# Nanobody variants against a DUF4237 domain-containing protein

The target was a DUF4237 domain-containing protein from Chondromyces.

Target sequence: MIQLVASNTQSEGDWNSDMWGAVSLWPGDKVYCGRPGRGIYFTNAETIRNFATSPQDLWEALQVPSHAQHGYRMELEEYMVLYPVSVPAGRCRNNGDYGGGGGFQYMIKDVDQLLTPTGRVLNLGRGAHLEV

Starting nanobody, numbered sequentially along the chain: QVQLVESGGGLVQAGGSLRLSCAASGSTSSIIYMGWYRQAPGKERELVAAIWTDIPFTYYADSVKGRFTISRDNAKNTVYLQMNSLKPEDTAVYYCAAKLSGSSATYWGQGTQVTVSS

Structure prediction before any mutation:
């Protein structure tokens, strides 16, 4: 059972009650993660278009806290899905401490098997000029 | 294990065409995907085009759509990249890549240089 970070349902401040649903990804679909330091959490183009007016806005929508010394990641790396797969995913809820939520998040553990980097890197410092 | 050998690169004037080939050998029955990547000096390696083994689906980067065509020879485990209307910005080393079922590894060819002069 996958839990902790995001949910498809709305809730105020109840981060740990969030449940992930299963979502299908298909060959050719694109997902994005912060860079450097690739993890297993990815987002989609819709979340970027809706929230990436600044690095802070995006990461708060995804409930990712800033690092005390390094701040928020400034770049996203684009990946393409290679194989049909069902993964845990959901919309992030407001945690109170990490921002208002609303971004969509996938958990993809077998990244090297399921995805390939496209080579496209998005610079979150471009704000309103960022194209997805 | 798979070995990939690219050929077909070279020097061409803008507006011209080249055809790249990537011959796969070894455990080729496990290949789920083959693709072409390119890397110009000082830039990130970029996925250009890809073709899947078991579904009728191809992928093209936006920068090459309408100009490049990926295809596969069913009998020879060979993938081709037909590059038309070439531009100086297409100048790069082009690498063939393959993914095998059940493996996290990407297999790469040695690369072939494509240079497009103005």
């Amino acid at each position: 059972m996958i839990q902790l970070v995001a949910s498809n349902t709305q809730s105020e401040g109840d981060w740990n009650s969030d449940m992930w649903g299963a979502v299908s990804l298909w060959p050719g679909d694109k997902v994005y993660c912060g860079r450097p330091g690739r993890g297993i959490y990815f987002t989609n183009a819709e979340t970027i278009r809706n929230f990436a007016t600044s690095p802070q806005d995006l990461w708060e929508a995804l409930q990712v806290p800033s690092h005390a010394q390094h701040g928020y990641r400034m770049e996203l790396e684009e990946y393409m899905v290679l194989y049909p797969v069902s993964v845990p995913a959901g919309r992030c809820r407001n945690n109170g401490d990490y921002g208002g939520g609303g971004g969509f998040q996938y958990m993809i553990k077998d990244v090297d098997q399921l995805l390939t980097p496209t080579g496209r890197v998005l610079n979150l410092g471009r704000g309103a000029h960022l194209e997805v | 294990q798979v070995q990939l050998v690219e050929s077909g690169g070279g020097l061409v004037q803008a507006g011209g065409s080249l055809r790249l080939s990537c011959a796969a050998s070894g455990s080729t029955s496990s290949i789920i995907y083959m693709g072409w990547y390119r890397q110009a000096p000082g830039k990130e390696r970029e996925l250009v085009a890809a073709i899947w083994t078991d579904i009728p689906f191809t992928y093209y980067a936006d920068s090459v759509k309408g100009r490049f065509t990926i295809s596969r020879d069913n009998a020879k485990n060979t993938v081709y990249l037909q590059m038309n209307s070439l531009k100086p910005e297409d100048t790069a080393v082009y690498y063939c890549a393959a993914k095998l079922s059940g493996s996290s590894a990407t297999y790469w060819g040695q690369g072939t240089q494509v240079t497009v002069s103005s």

Nothing was tested at the bench, and all structures and effects on binding are a model's predictions.

## Ser101→Arg

With Ser101→Arg in CDR3, the nanobody was predicted to bind much more tightly. Serine had made no consistent contact with the target, and arginine only grazed the target's Tyr83. Its length or positive charge may have helped, but so faint a contact does not explain so large a gain. This variant became the baseline.

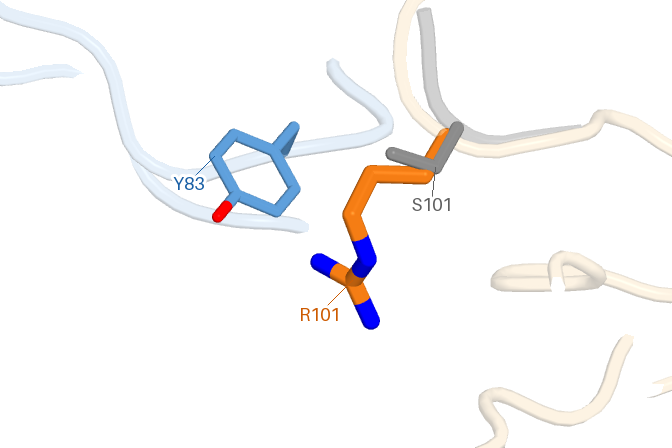
Ser101→Arg beside the target's Tyr83, with the old side chain in gray, the new one in orange and target residues in blue. The close-ups each come from a single predicted structure, whose polar contacts are dashed; only those that persist from model to model count as bonds in the text.

## Lys99→Thr

The modelled interaction got much weaker with Lys99→Thr, also in CDR3. Lysine had rested against the target's Leu82 and hydrogen-bonded to the backbone of its Asp112. With threonine, the nanobody could not be placed reliably on the target. A short, branched side chain probably could not match lysine's combination of a long hydrocarbon stem and a donor at the tip. Lys99 stayed.

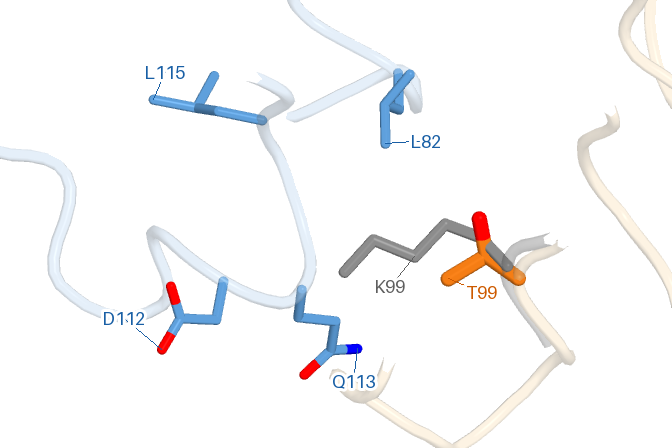
Lys99→Thr laid onto the baseline pose, with the target's Leu82, Asp112, Gln113 and Leu115.

## Ser104→Gly

Ser104→Gly in CDR3 was expected to give a weaker binder. Serine had sat against the target's Asp112, whereas glycine merely brushed Asp112 and Gln113 in the same short helix. A small polar side chain may have suited this exposed spot, and glycine could also have loosened the loop. The swap was dropped.

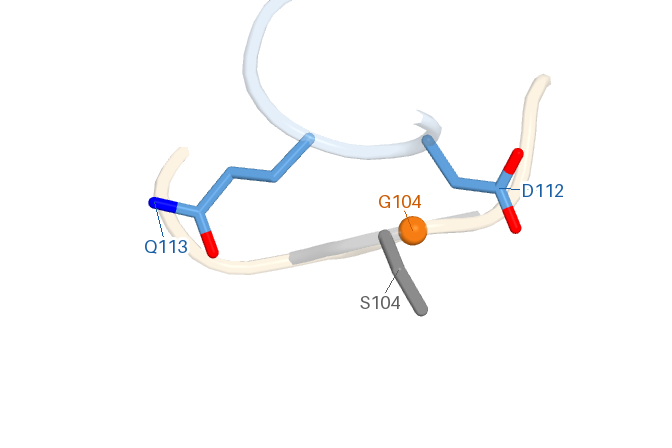
Ser104→Gly near the target's Asp112 and Gln113.

## Tyr59→Gln

The CDR2 variant Tyr59→Gln was predicted to bind far more weakly. Tyrosine had lain against Lys30 and Met80, both on target strands, and without it no dependable binding arrangement emerged. A flat ring can cover the hydrocarbon portions of lysine and methionine, and glutamine's flexible, polar side chain was probably a poor substitute. The baseline kept tyrosine.

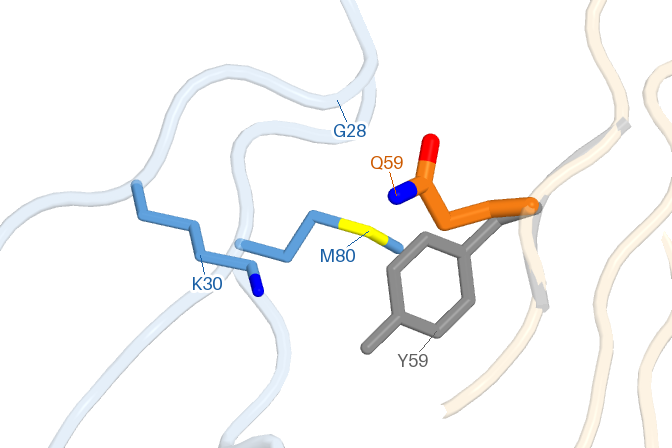
Tyr59→Gln laid onto the baseline pose, with the target's Gly28, Lys30 and Met80.

## Tyr59→Arg

Tyr59→Arg was expected to make a much weaker binder. The position of the nanobody was again uncertain, so no new contacts could be trusted. Arginine gave up the ring that had fitted over the target's Lys30 and Met80, and it may also have brought positive charge too near that lysine. It was not retained.

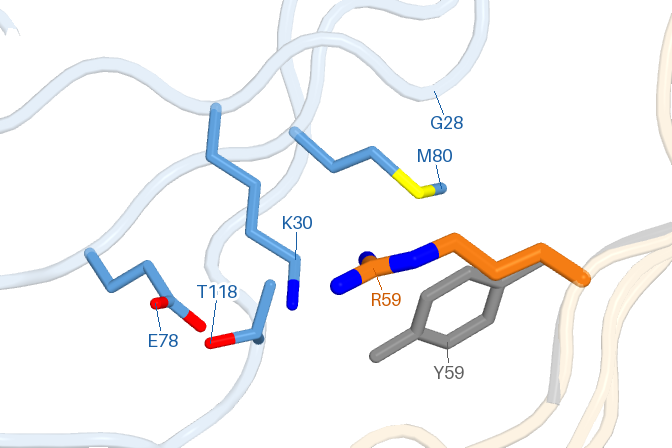
Tyr59→Arg laid onto the baseline pose, with target residues including Lys30, Glu78 and Met80.

## Trp52→Tyr

After Trp52→Tyr in CDR2, the modelled interaction became far weaker. Tryptophan had nestled against the target's Pro27, Met80 and Leu82 while hydrogen-bonding to the Leu82 backbone. The tyrosine variant gave no convincing complex. Aromatic character alone was apparently insufficient: tyrosine has a smaller ring and holds its donor in a different place from the indole NH. Trp52 remained.

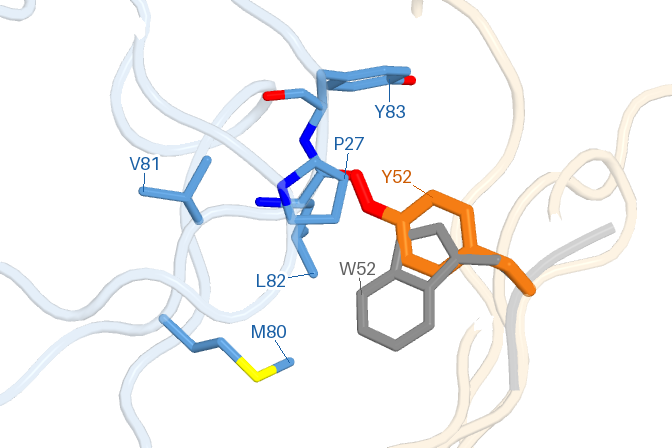
Trp52→Tyr among target residues including Pro27, Met80 and Leu82.

## Ser103→Ala

Ser103→Ala in CDR3 left predicted binding essentially unchanged. Serine had only skimmed the target's Gln113, and alanine skimmed both Asp112 and Gln113.

Nearby contacts did shift. The binder's Lys99 came to rest against the target's Gln113, and the backbone of the binder's Gly102 formed a hydrogen bond to that same glutamine, while Ser104 lost its close contact with the target's Asp112. These changes may have offset one another, and the hydroxyl at 103 appeared dispensable. The baseline was kept.

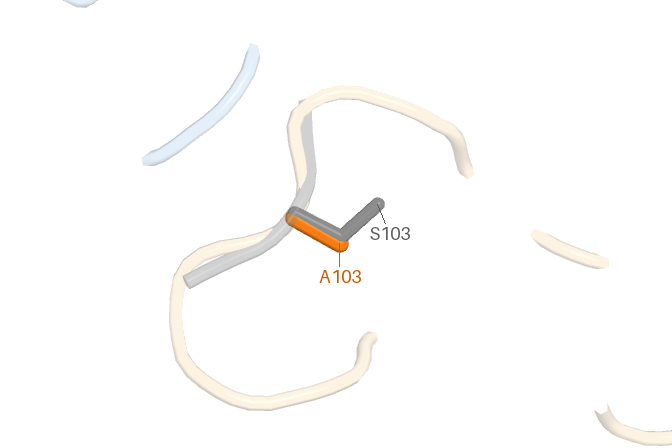
Ser103→Ala, with no target residue close enough to be drawn.

## Ser104→Ile

The nanobody carrying Ser104→Ile was predicted to bind more weakly. Although larger than serine, isoleucine made only glancing contact with the target's Asp112 and Gln113, much as glycine had. Since both removing and enlarging the side chain cost something, serine's small size and polarity together may have suited the loop and its polar surroundings. Ser104 was left in place.

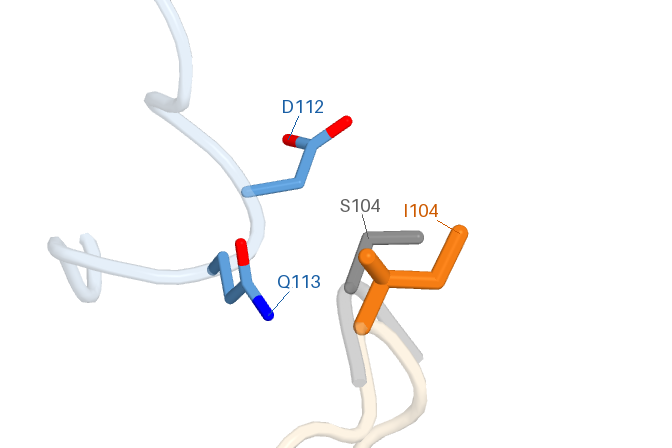
Ser104→Ile near the target's Asp112 and Gln113.

## Ile32→Glu

A much weaker binder was expected from Ile32→Glu in CDR1. Isoleucine had leaned on Tyr83 in a target loop, but the glutamate variant could not be positioned with any certainty. The likely problem was the exchange of a nonpolar surface for a carboxylate, which is costly to strip of water and gains little against an aromatic face. The swap was discarded.

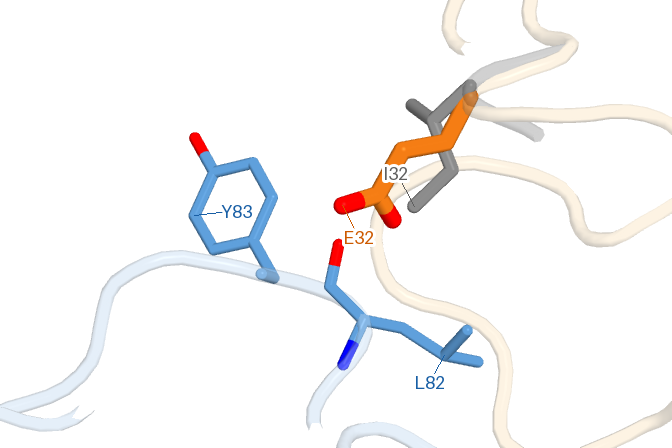
Ile32→Glu laid onto the baseline pose, with the target's Leu82 and Tyr83.

## Lys99→Gly

Lys99→Gly made the modelled interaction much weaker. As with threonine, no reliable complex was found. Glycine had no side chain to cover the target's Leu82 or reach the backbone of its Asp112. The two swaps together suggested that reach mattered here, though they did not separate the value of lysine's stem from that of its charged tip. The baseline retained lysine.

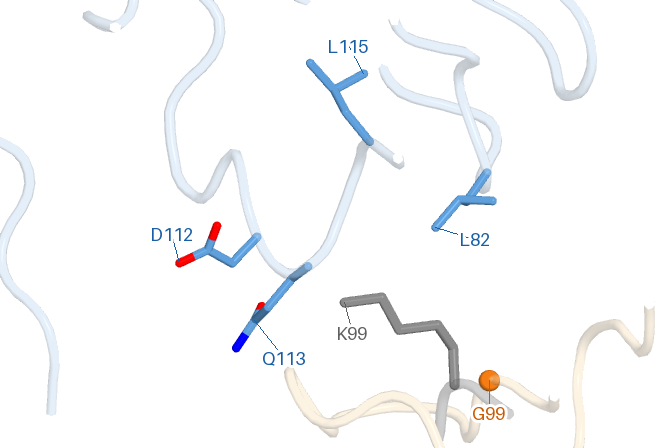
Lys99→Gly with the target's Leu82, Asp112, Gln113 and Leu115.

## Tyr33→Asn

With the CDR1 swap Tyr33→Asn, the nanobody was predicted to bind far more weakly. Tyrosine had pressed against the target's Leu82, and its replacement left the binding arrangement unresolved. A short polar amide probably could not shield the leucine from water as a broad ring did. Tyr33 stayed.

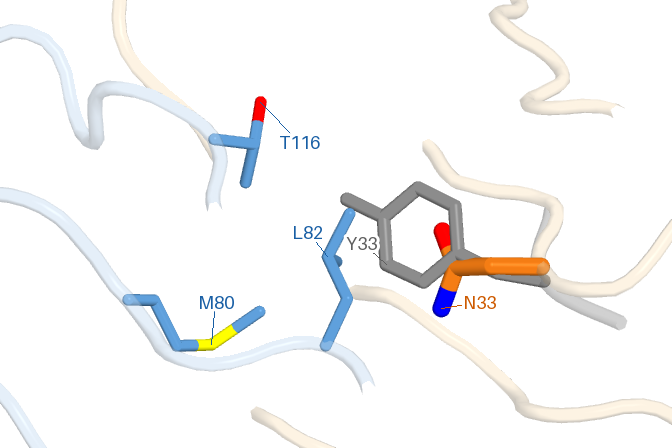
Tyr33→Asn with the target's Met80, Leu82 and Thr116.

## Trp52→Arg

The Trp52→Arg variant was expected to be a far weaker binder. It had no trustworthy placement on the target. Arginine is large and can donate hydrogen bonds, but it is also flexible and charged, and it presumably suited the nonpolar patch of the target's Pro27, Met80 and Leu82 poorly. Taken with the tyrosine result, this pointed to a need for the indole's particular shape and donor geometry. The baseline was unchanged.

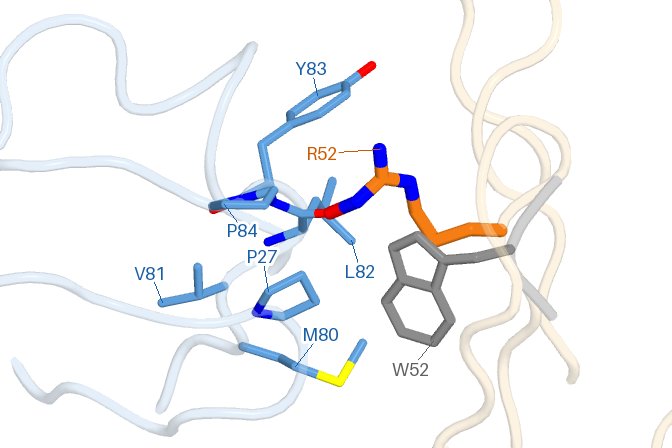
Trp52→Arg among target residues including Pro27, Met80, Leu82 and Tyr83.

## Arg101→Phe

The modelled interaction weakened sharply with Arg101→Phe in CDR3. Yet phenylalanine settled against the target's Tyr83, which arginine had hardly reached, so the local contacts did not account for the loss. Arginine had now outperformed both serine and phenylalanine, perhaps through its charge or an influence on the loop's shape. Closer contact at one residue was no guarantee of a better complex, and Arg101 was kept.

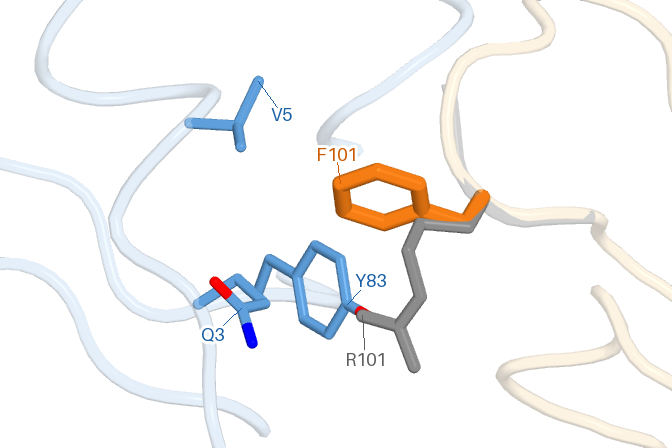
Arg101→Phe with the baseline nanobody laid onto the variant's pose, showing the target's Gln3, Val5 and Tyr83.

## Tyr59→Trp

Tyr59→Trp in CDR2 was predicted to bind much more weakly than the baseline. Tryptophan still lay against the target's Lys30 and Met80, so the loss could not be traced to a missing partner. The larger ring may have fitted less well, or tyrosine's hydroxyl may have mattered. With glutamine and arginine also disfavored, the preference seemed to be for tyrosine itself, which remained.

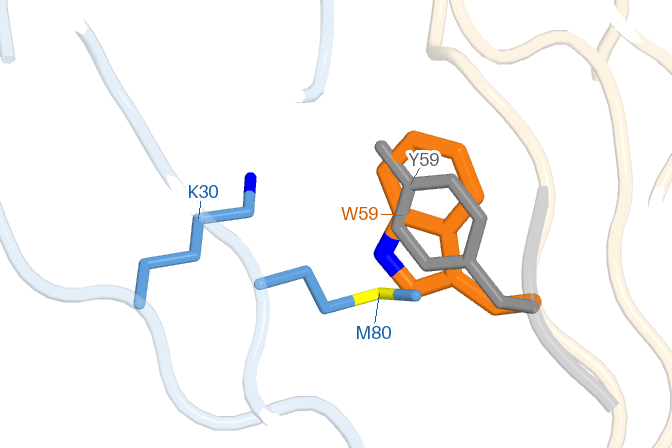
Tyr59→Trp beside the target's Lys30 and Met80.

## Ile32→Trp

Ile32→Trp in CDR1 was expected to yield a stronger binder. Where isoleucine had met only the target's Tyr83, tryptophan spanned both Leu82 and Tyr83. The broad indole probably buried more of this hydrophobic loop surface, a reading consistent with glutamate's poor showing at the same position.

The gain came even though the binder's Ser104 lost its close contact with the target's Asp112, so that contact was evidently not essential. This variant, carrying both Trp32 and Arg101, became the baseline.

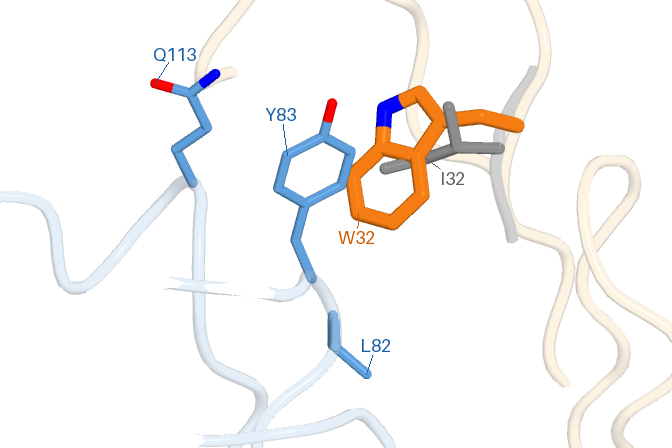
Ile32→Trp with the target's Leu82, Tyr83 and Gln113.

## Tyr33→Ser

Tyr33→Ser left the modelled interaction far weaker. The ring that had covered the target's Leu82 was gone, and no well-defined complex was obtained. Serine, like asparagine, was probably too small and polar for the job, and the neighboring Trp32 did not make up the difference despite having reached the same leucine in the baseline. The swap was not adopted.

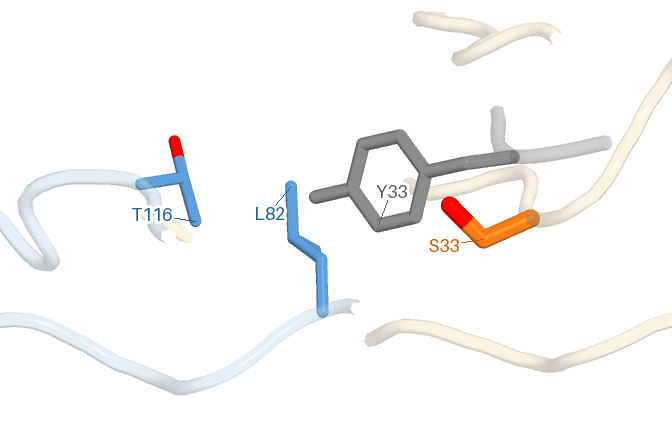
Tyr33→Ser with the target's Leu82 and Thr116.

## Phe57→Met

With Phe57→Met in CDR2, the nanobody was predicted to bind about as tightly as before. Phenylalanine had rested on the target's Pro27 and Gly28, while methionine kept only the contact with Pro27. Nonpolar cover for the proline seemed to be enough, with no strict need for a ring. The baseline kept Phe57.

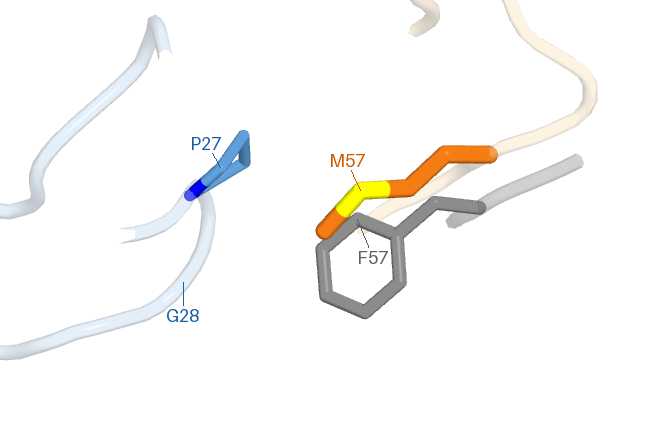
Phe57→Met beside the target's Pro27 and Gly28.

## The final design

The best design combined Ser101→Arg and Ile32→Trp. It was predicted to bind much more tightly than the starting nanobody, and its interface was modelled with confidence.

Final sequence: QVQLVESGGGLVQAGGSLRLSCAASGSTSSIWYMGWYRQAPGKERELVAAIWTDIPFTYYADSVKGRFTISRDNAKNTVYLQMNSLKPEDTAVYYCAAKLRGSSATYWGQGTQVTVSS

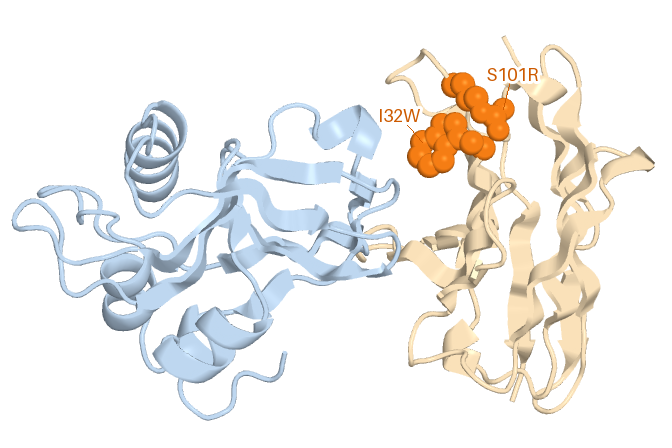
The final complex, with the target in pale blue, the nanobody in pale orange and the changed side chains, Trp32 and Arg101, as orange spheres.

## What the target wants from a binder

The predictions favored broad nonpolar cover around the target's Pro27, Met80, Leu82 and Tyr83, together with well-placed hydrogen bonds to its backbone. On the binder, this meant Trp32 across Leu82 and Tyr83, Tyr33 against Leu82, and Trp52 covering Pro27, Met80 and Leu82 while bonding to the Leu82 backbone. Tyr59 was preferred over the target's Lys30 and Met80, and the long Lys99 for reaching along its Leu82 to the Asp112 backbone. Arginine was favored at binder position 101 and serine at 104, for reasons the contacts left unclear. Position 57 accepted phenylalanine or methionine, and 103 accepted serine or alanine.

Other contacts were never tested by a swap. The binder's Ile55 rested on the target's Pro27. From the framework, Tyr37 hydrogen-bonded to the target's Thr116, Glu44 formed a salt bridge with its Arg35 and lay against Gly119 and Val121, and Leu47 met its Met80 and Thr118, with a backbone-to-backbone hydrogen bond to the latter.

The predictions argued against small polar or charged replacements for the binder's hydrophobic contacts, against shortening Lys99, and against treating aromatic residues as interchangeable. Extra bulk was favored at position 32, where it reached additional nonpolar surface, but not at 59 or 104.